Researcher: The target is an Apea-like HEPN domain-containing protein from Sphingomonadaceae, possibly just one domain of it, and the binder is a nanobody.

Target sequence: MGKVGYDQFEGLRRLGQARAKLDDRAGIILTYHAALEREMDVMLARLLPRSEKLRGLGFGQKLSVLEAAWKGSADAGDKLGRALFRFNELRNAVAHGDRVKEVDEKLKLLTEAFDVILPGAAKVGDVELVAAGLVGFLADGPLNIDELKVSTGADRPSRARPLPSS

Starting nanobody: QVQLVETGGGLVQPGGSLKLSCAASGSLKSFNFMGWYRQAPGKQRELVATMVGGIETISEDSVKGRFTISRDNAKNTVYLQMNSLKPEDTAVYYCNAINFNGDYSNYWGQGTQVTVSS

Predicted starting complex, target first:
Amino acid sequence: MGKVGYDQFEGLRRLGQARAKLDDRAGIILTYHAALEREMDVMLARLLPRSEKLRGLGFGQKLSVLEAAWKGSADAGDKLGRALFRFNELRNAVAHGDRVKEVDEKLKLLTEAFDVILPGAAKVGDVELVAAGLVGFLADGPLNIDELKVSTGADRPSRARPLPSS
Amino acid sequence: QVQLVETGGGLVQPGGSLKLSCAASGSLKSFNFMGWYRQAPGKQRELVATMVGGIETISEDSVKGRFTISRDNAKNTVYLQMNSLKPEDTAVYYCNAINFNGDYSNYWGQGTQVTVSS
Repeated sequence: MGKVGYDQFEGLRRLGQARAKLDDRAGIILTYHAALEREMDVMLARLLPRSEKLRGLGFGQKLSVLEAAWKGSADAGDKLGRALFRFNELRNAVAHGDRVKEVDEKLKLLTEAFDVILPGAAKVGDVELVAAGLVGFLADGPLNIDELKVSTGADRPSRARPLPSS
Repeated sequence: QVQLVETGGGLVQPGGSLKLSCAASGSLKSFNFMGWYRQAPGKQRELVATMVGGIETISEDSVKGRFTISRDNAKNTVYLQMNSLKPEDTAVYYCNAINFNGDYSNYWGQGTQVTVSS
């Protein structure tokens, strides 16, 4: 399982490098977008008993489902969701071959959305910092596998309310 | 509650080195994000270096190659190794830790002064 994900990430990195001639950042953005979608898929599988029914949905549609199924606080879910939304907009701009100016605008909106989570990120303006942070929050957040065993009360209680702060 | 305590600041000559430490205390044993900010006189606080998922990111171009961030998860401590210090590095350095554990929590230390002067 982990080996498959690791291999896919490396392959997407190589593909992105080959396509960087359109915009220097396009390969990296497409690569990180794919990694974020994978992490969203993993989280959706933890949150929903039949997440395979989401097959065929795009990133934005899956994000809407993730936001609706989010089991943490509304504040945390909204912060994460806004940053993922902006990342998807940035990916669309590079995938459509938009001009550098348009890509720069989407990157600015993304780094501003992430700045709410990590102060100073907007000034740094580094898409790799944002991607690393979002992957980490998706993978290492309170919704990891051990906390997402929602099948019975014997494992971890399934709750409709946000998790307590502390 | 979570408290972040910075140590290792002080006065140092140009070209010298310092190692800052930030130990987290309280009930939380891990953070998604730990890092260092600095605020020079008359300037806004700026992000210097971060450690996310074991990955180092040096965010300030002016310190790349001179500063290194590291983390000891067993001690819940983050370090900033500062080499080849310049007067421009004079600032209050703040430790920051973020936990995204179902809720969003952002913790700051009180800061430690670094002065680079002859």

Where is the site?

Modeller: On target helices bearing Ala76, Ile117, Leu129 and Phe137, and loops bearing Trp70, Ser73 and Leu118. Numbering is sequential along each chain, without an antibody scheme. All structures and binding effects here are predicted, not measured.

Researcher: What about the nanobody edits Leu28 to Ile in CDR1, with Phe100 to Leu and Tyr104 to Phe in CDR3?

Modeller: The predicted effect is negative. The pose shifts, and Leu100 leaves the target's Trp70, Ala76, Leu80 and Ile117. Phe104 takes over some packing but lacks the hydroxyl that bonded to Ile117's backbone. Position 28 has no steady contact either way.

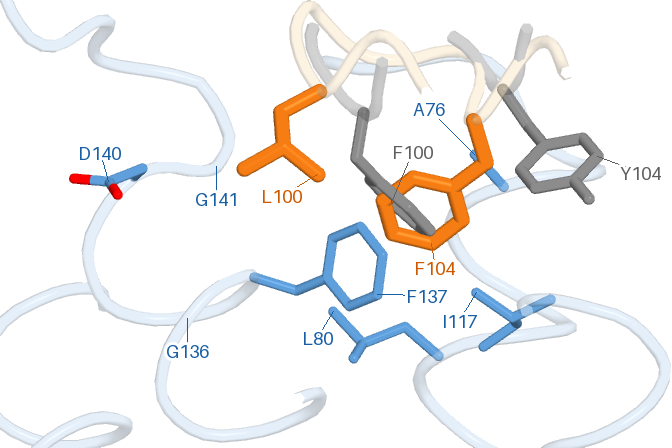
Tyr104 to Phe and Phe100 to Leu near target Ile117 and Phe137, with old side chains gray, new ones orange and target residues blue. Throughout, dashed lines are the polar contacts of just the one model drawn; the text follows the consensus of the predictions, so the two can differ.

Researcher: And Asn101 to Trp with Gly102 to Leu, in CDR3?

Modeller: That design is predicted to bind much more weakly. Trp101 trades the target's Pro142 for neighbours including Met43 and Trp70, while position 102 loses its backbone hydrogen bond to target Ser73. The added bulk may displace the loop.

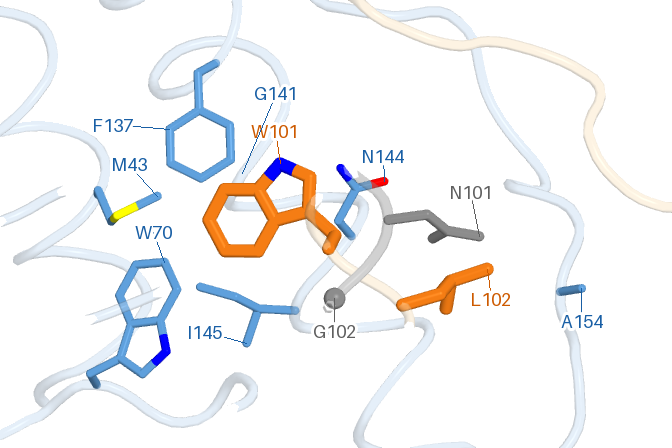
Asn101 to Trp and Gly102 to Leu near target Met43, Trp70 and Ile145.

Researcher: Phe100 to Arg, Asn101 to Glu and Asn106 to Thr, all in CDR3?

Modeller: The predicted effect is strongly negative. No reliable pose emerges, but a charge would plausibly suit Phe100's hydrophobic patch on the target poorly.

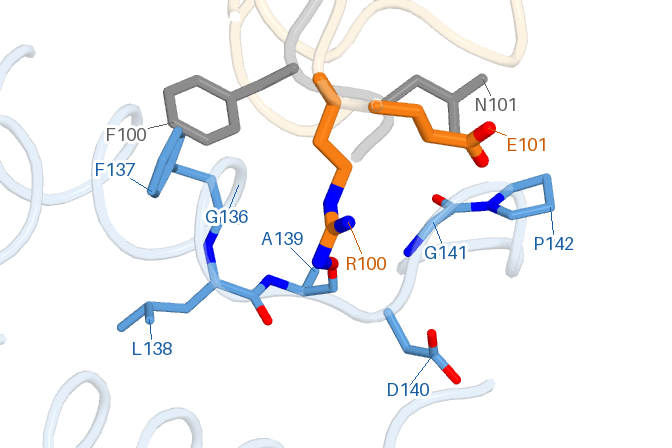
Phe100 to Arg and Asn101 to Glu near target Phe137, Asp140 and Pro142.

Researcher: How about Asn32 to Val in CDR1 with Gly102 to Val?

Modeller: It is predicted to bind more weakly. Position 32 moves from the target's Phe137 to Gly136 and Asp140, and the nanobody's Phe100 loses target Leu80. Val102 keeps the backbone bond to Ser73, so lost packing is the likelier cause.

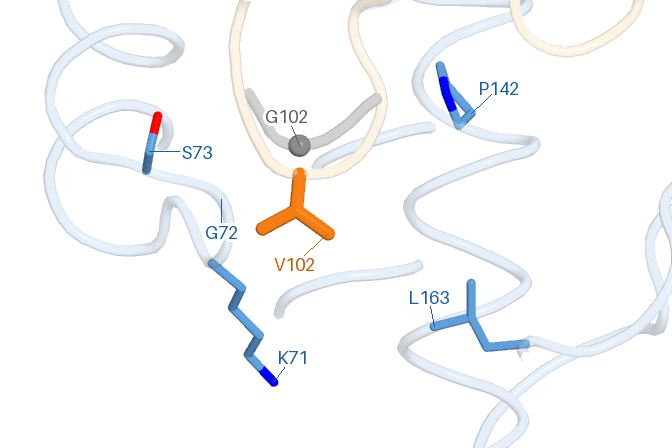
Gly102 to Val beside target Gly72 and Ser73.

Researcher: Leu28 to His, plus Ile98 to Phe in CDR3?

Modeller: Much weaker binding is predicted, and the placement is uncertain. Ile98 rests against target Leu118, where a rigid ring may not fit, though His28 could also contribute.

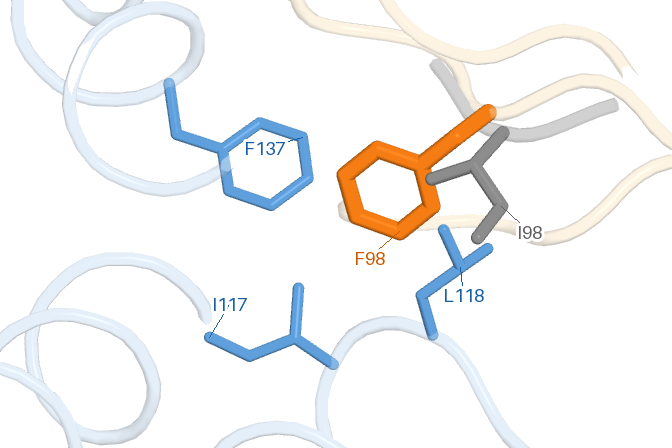
Ile98 to Phe near target Ile117, Leu118 and Phe137.

Researcher: What of Tyr104 to Phe, Ser105 to Tyr and Asn106 to Tyr, along CDR3?

Modeller: The predicted effect is positive, making this the running best. In a shifted pose, Phe104 gives up its hydrogen bond to the target's Ile117 but adds packing on Ala76 and Phe137. Tyr106 now bonds to Ile117's backbone and packs against it, whereas Asn106 only grazed Pro119. Tyr105 just brushes target Arg159. The rings seem to divide Tyr104's old job, though no edit is isolated.

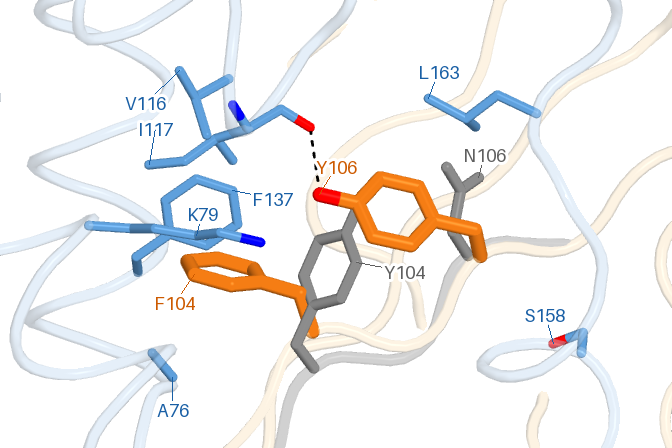
Tyr104 to Phe and Asn106 to Tyr near target Ala76, Ile117 and Phe137, with the old binder laid onto the new pose.

Researcher: On that background, Ile58 to Phe in CDR2 and Ile98 to Leu?

Modeller: This is predicted to bind more tightly, and both edits join the running best. Ile58 had no steady partner, but as the pose shifts Phe58 lies against the target's Asp126, Glu128 and Leu129. Leu98 only skims Ile117, Leu118 and Phe137. The ring's added surface may explain the gain, although the nanobody's Ile55 and Thr57 lose their packing there.

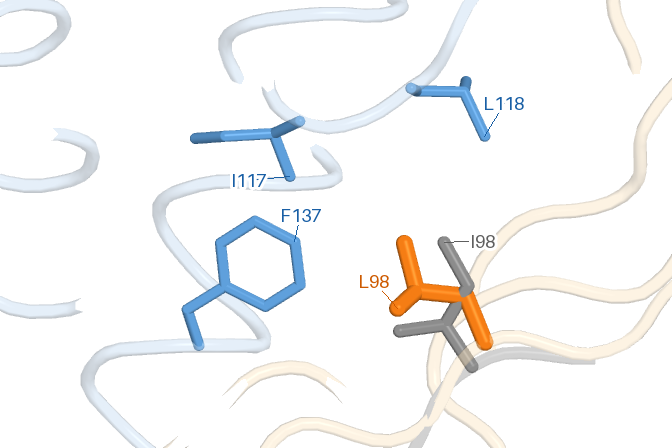
Ile98 to Leu near target Ile117, Leu118 and Phe137.

Researcher: Then Asn99 to Val, Phe100 to Val and Asp103 to Tyr, in CDR3?

Modeller: The predicted effect is sharply negative. Small Val100 no longer reaches target Trp70. Tyr103 packs on the target's Gly72 and Ser73 but forfeits Asp103's hydrogen bond to Ser73 and salt bridge to Arg159. Removing the like charge near Asp75 apparently does not compensate. Position 99 still has no steady partner.

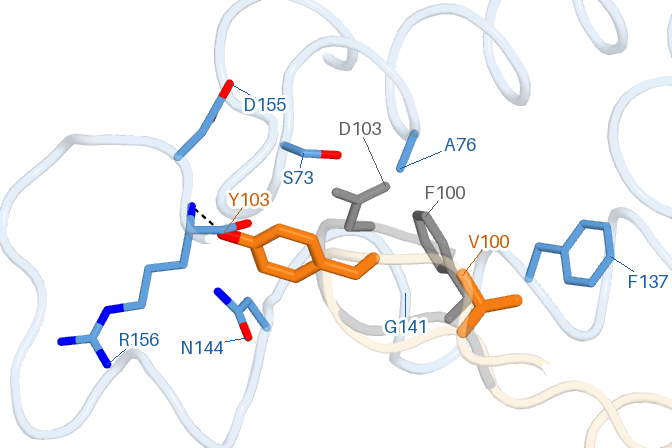
Asp103 to Tyr and Phe100 to Val near target Ser73 and Phe137.

Researcher: Phe33 to Pro in CDR1, with Ser59 to Phe and Gly102 to Ser?

Modeller: Predicted binding is far weaker. Phe33 covered the target's Phe114, Leu118, Leu129, Gly133 and Phe137, whereas proline merely grazes Leu118, probably leaving that hydrophobic surface unfilled. Ser102 loses the backbone bond to target Ser73, and Phe59 in CDR2 finds no lasting contact.

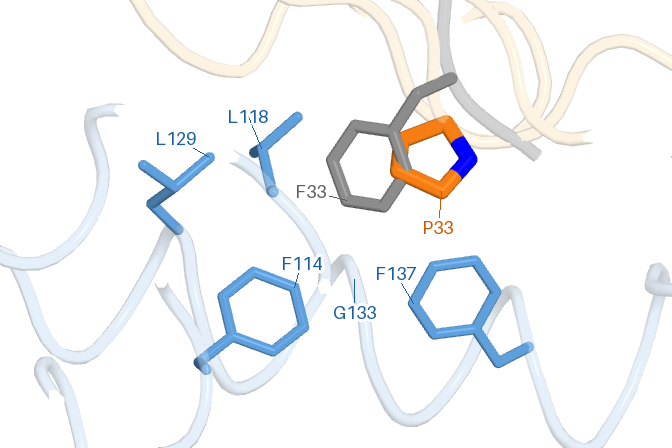
Phe33 to Pro among target Phe114, Leu118, Leu129 and Phe137.

Researcher: Consider Phe58 to Tyr, Phe100 to Leu and Asn101 to Arg.

Modeller: The predicted effect is very negative, with no dependable pose to explain it. At stake are Phe100's packing on target Trp70 and Phe137, and Asn101's hydrogen bond to target Ile145's backbone.

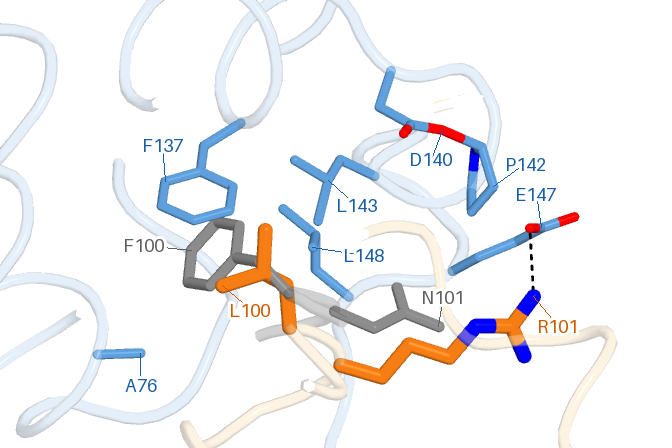
Phe100 to Leu and Asn101 to Arg near target Phe137, Asp140 and Pro142.

Researcher: What about Asn101 to Arg, Phe104 to Leu and Tyr105 to Asp?

Modeller: It is predicted to bind far more weakly. Arg101 loses the bond to target Ile145 and only brushes Asp140 and Pro142. Leu104 keeps the target's Ala76, Lys79 and Ile117 but misses Phe137, perhaps for lack of reach. The nanobody's Phe33 also slips off Phe137, and position 105 has no steady contact before or after.

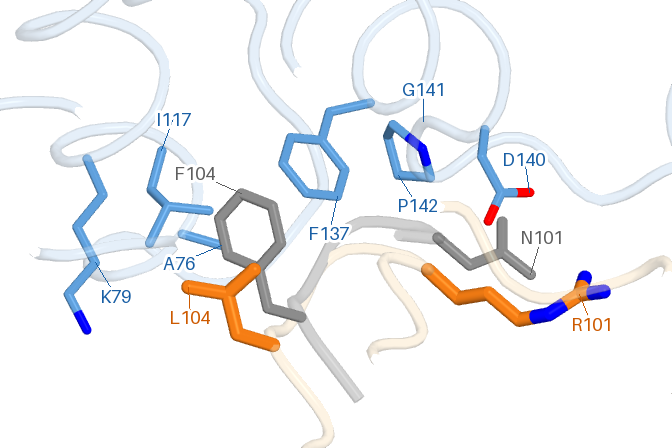
Phe104 to Leu and Asn101 to Arg near target Ile117, Phe137 and Asp140.

Researcher: Leu98 to Phe, Tyr105 to Lys and Tyr107 to Ala, within CDR3?

Modeller: A large negative effect is predicted, and the pose is unresolved. None of the old side chains gripped the target, so contacts offer little explanation. Phe98 again accompanies an uncertain pose, suggesting limited room.

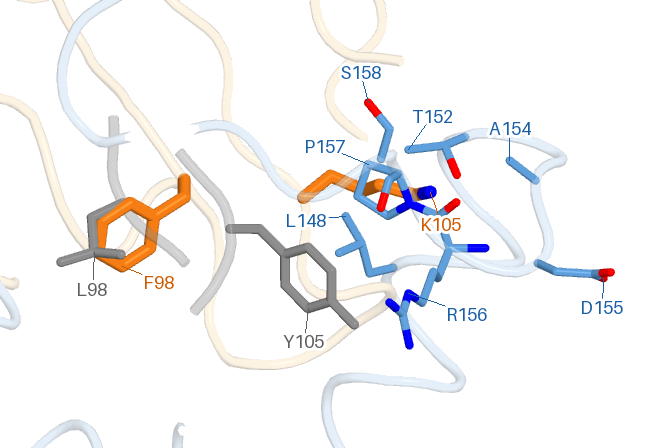
Leu98 to Phe and Tyr105 to Lys near target Asp155 and Arg156, with the variant laid onto the earlier design's pose.

Researcher: And Phe58 to Tyr with Tyr106 to Val?

Modeller: This one is predicted to bind much more weakly. Tyr58 still packs, swapping target Glu128 for Val124 as the pose shifts. Val106 loses both the packing and the hydrogen bond at target Ile117, plausibly the greater cost, and the nanobody's Glu60 loses its salt bridge to Lys123.

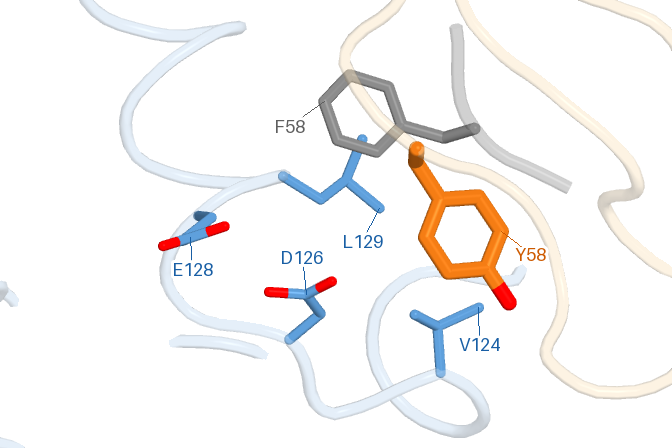
Phe58 to Tyr beside target Val124, Asp126, Glu128 and Leu129.

Researcher: Suppose only Phe100 to Leu and Asn101 to Arg?

Modeller: The predicted effect is strongly negative, again without a trustworthy pose. So this pair does damage without Tyr58, possibly by loosening CDR3 from the target's Trp70 and Ile145.

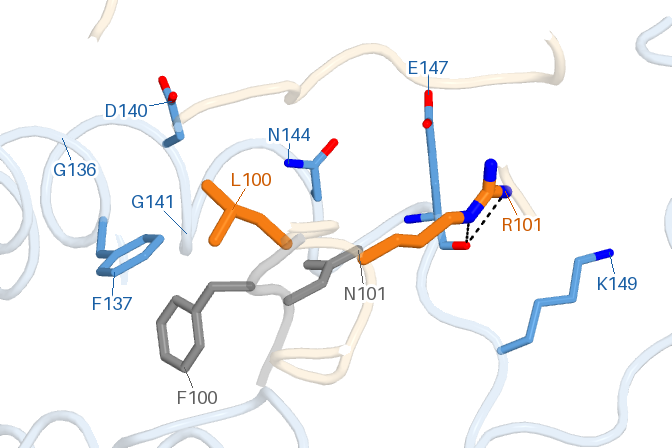
Phe100 to Leu and Asn101 to Arg near target Phe137, Asp140 and Asn144.

Researcher: Val52 to Leu in CDR2, with Tyr105 to Arg?

Modeller: The model predicts much weaker binding and cannot settle on a placement. Val52 sits against target Ala132, where a longer side chain might crowd the helix. Contacts say nothing about Arg105's share.

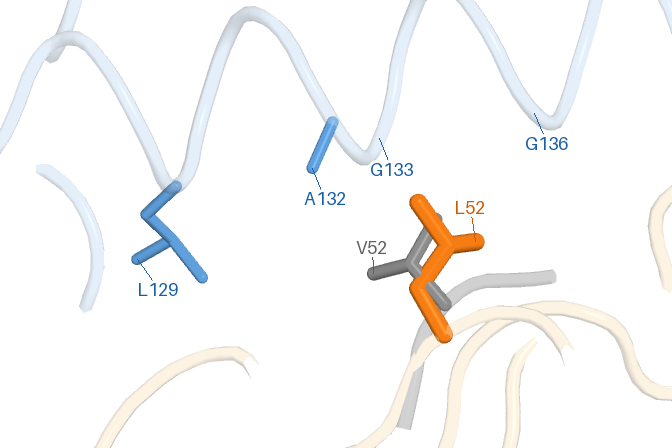
Val52 to Leu near target Leu129, Ala132 and Gly133.

Researcher: How about Asn101 to Val, Gly102 to Phe and Phe104 to Val?

Modeller: The predicted effect is heavily negative. Val101 packs on the target's Asn144 and Leu148 but loses the bond to Ile145, and Val104, like leucine, misses Phe137. Phe102 retains the Ser73 bond and reaches Leu148 and Arg156, apparently without offsetting those losses.

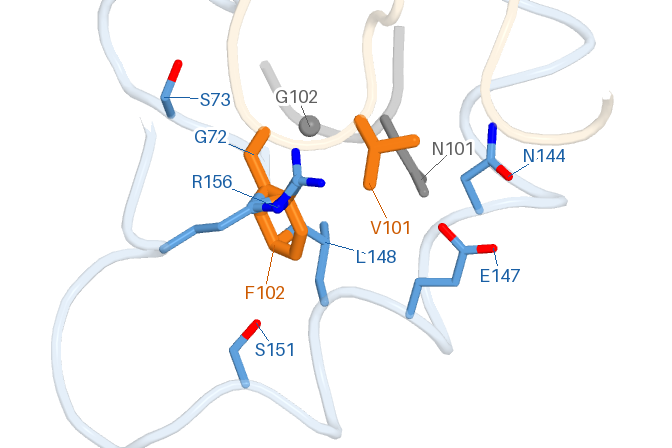
Gly102 to Phe and Asn101 to Val near target Ser73, Asn144, Leu148 and Arg156.

Researcher: Which design is best overall?

Modeller: The one carrying Ile58 to Phe, Ile98 to Leu, Tyr104 to Phe, Ser105 to Tyr and Asn106 to Tyr. It is predicted to bind much more tightly than the start, with a confidently modelled interface.

Its sequence: QVQLVETGGGLVQPGGSLKLSCAASGSLKSFNFMGWYRQAPGKQRELVATMVGGIETFSEDSVKGRFTISRDNAKNTVYLQMNSLKPEDTAVYYCNALNFNGDFYYYWGQGTQVTVSS

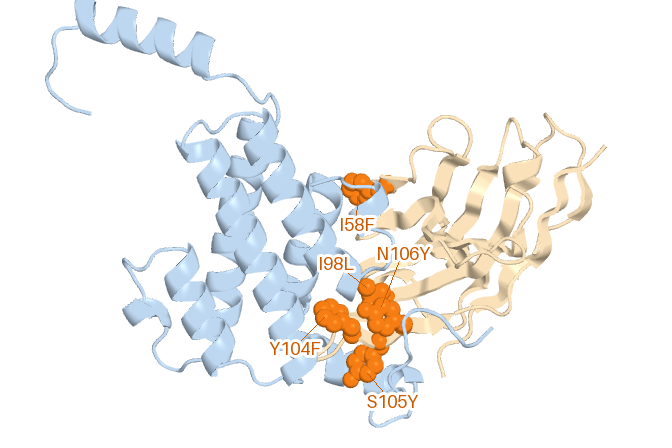
The final complex, with the target pale blue, the binder pale orange and side chains that differ from the start as orange spheres.

Researcher: What does this target want from a binder?

Modeller: The predictions favor aromatic rings on its largely hydrophobic face: the nanobody's Phe33 against target Leu118 and its neighbours, Phe100 against Trp70 and Phe137, Phe104 between Ala76, Ile117 and Phe137, and Phe58 over Leu129. Tyr106 supplies both a ring and a hydrogen bond at target Ile117.

Around that core they favor polar anchors: the nanobody's Asn101 to target Ile145, Gly102 and Asp103 to Ser73, Tyr37 to Pro119, and framework Glu46 and Glu60 to Lys123. They disfavor shrinking the rings, replacing Asn101 or Gly102, enlarging Val52, or putting phenylalanine at 98 or a charge at 105. Because the edits come in groups, each single-position preference remains an inference.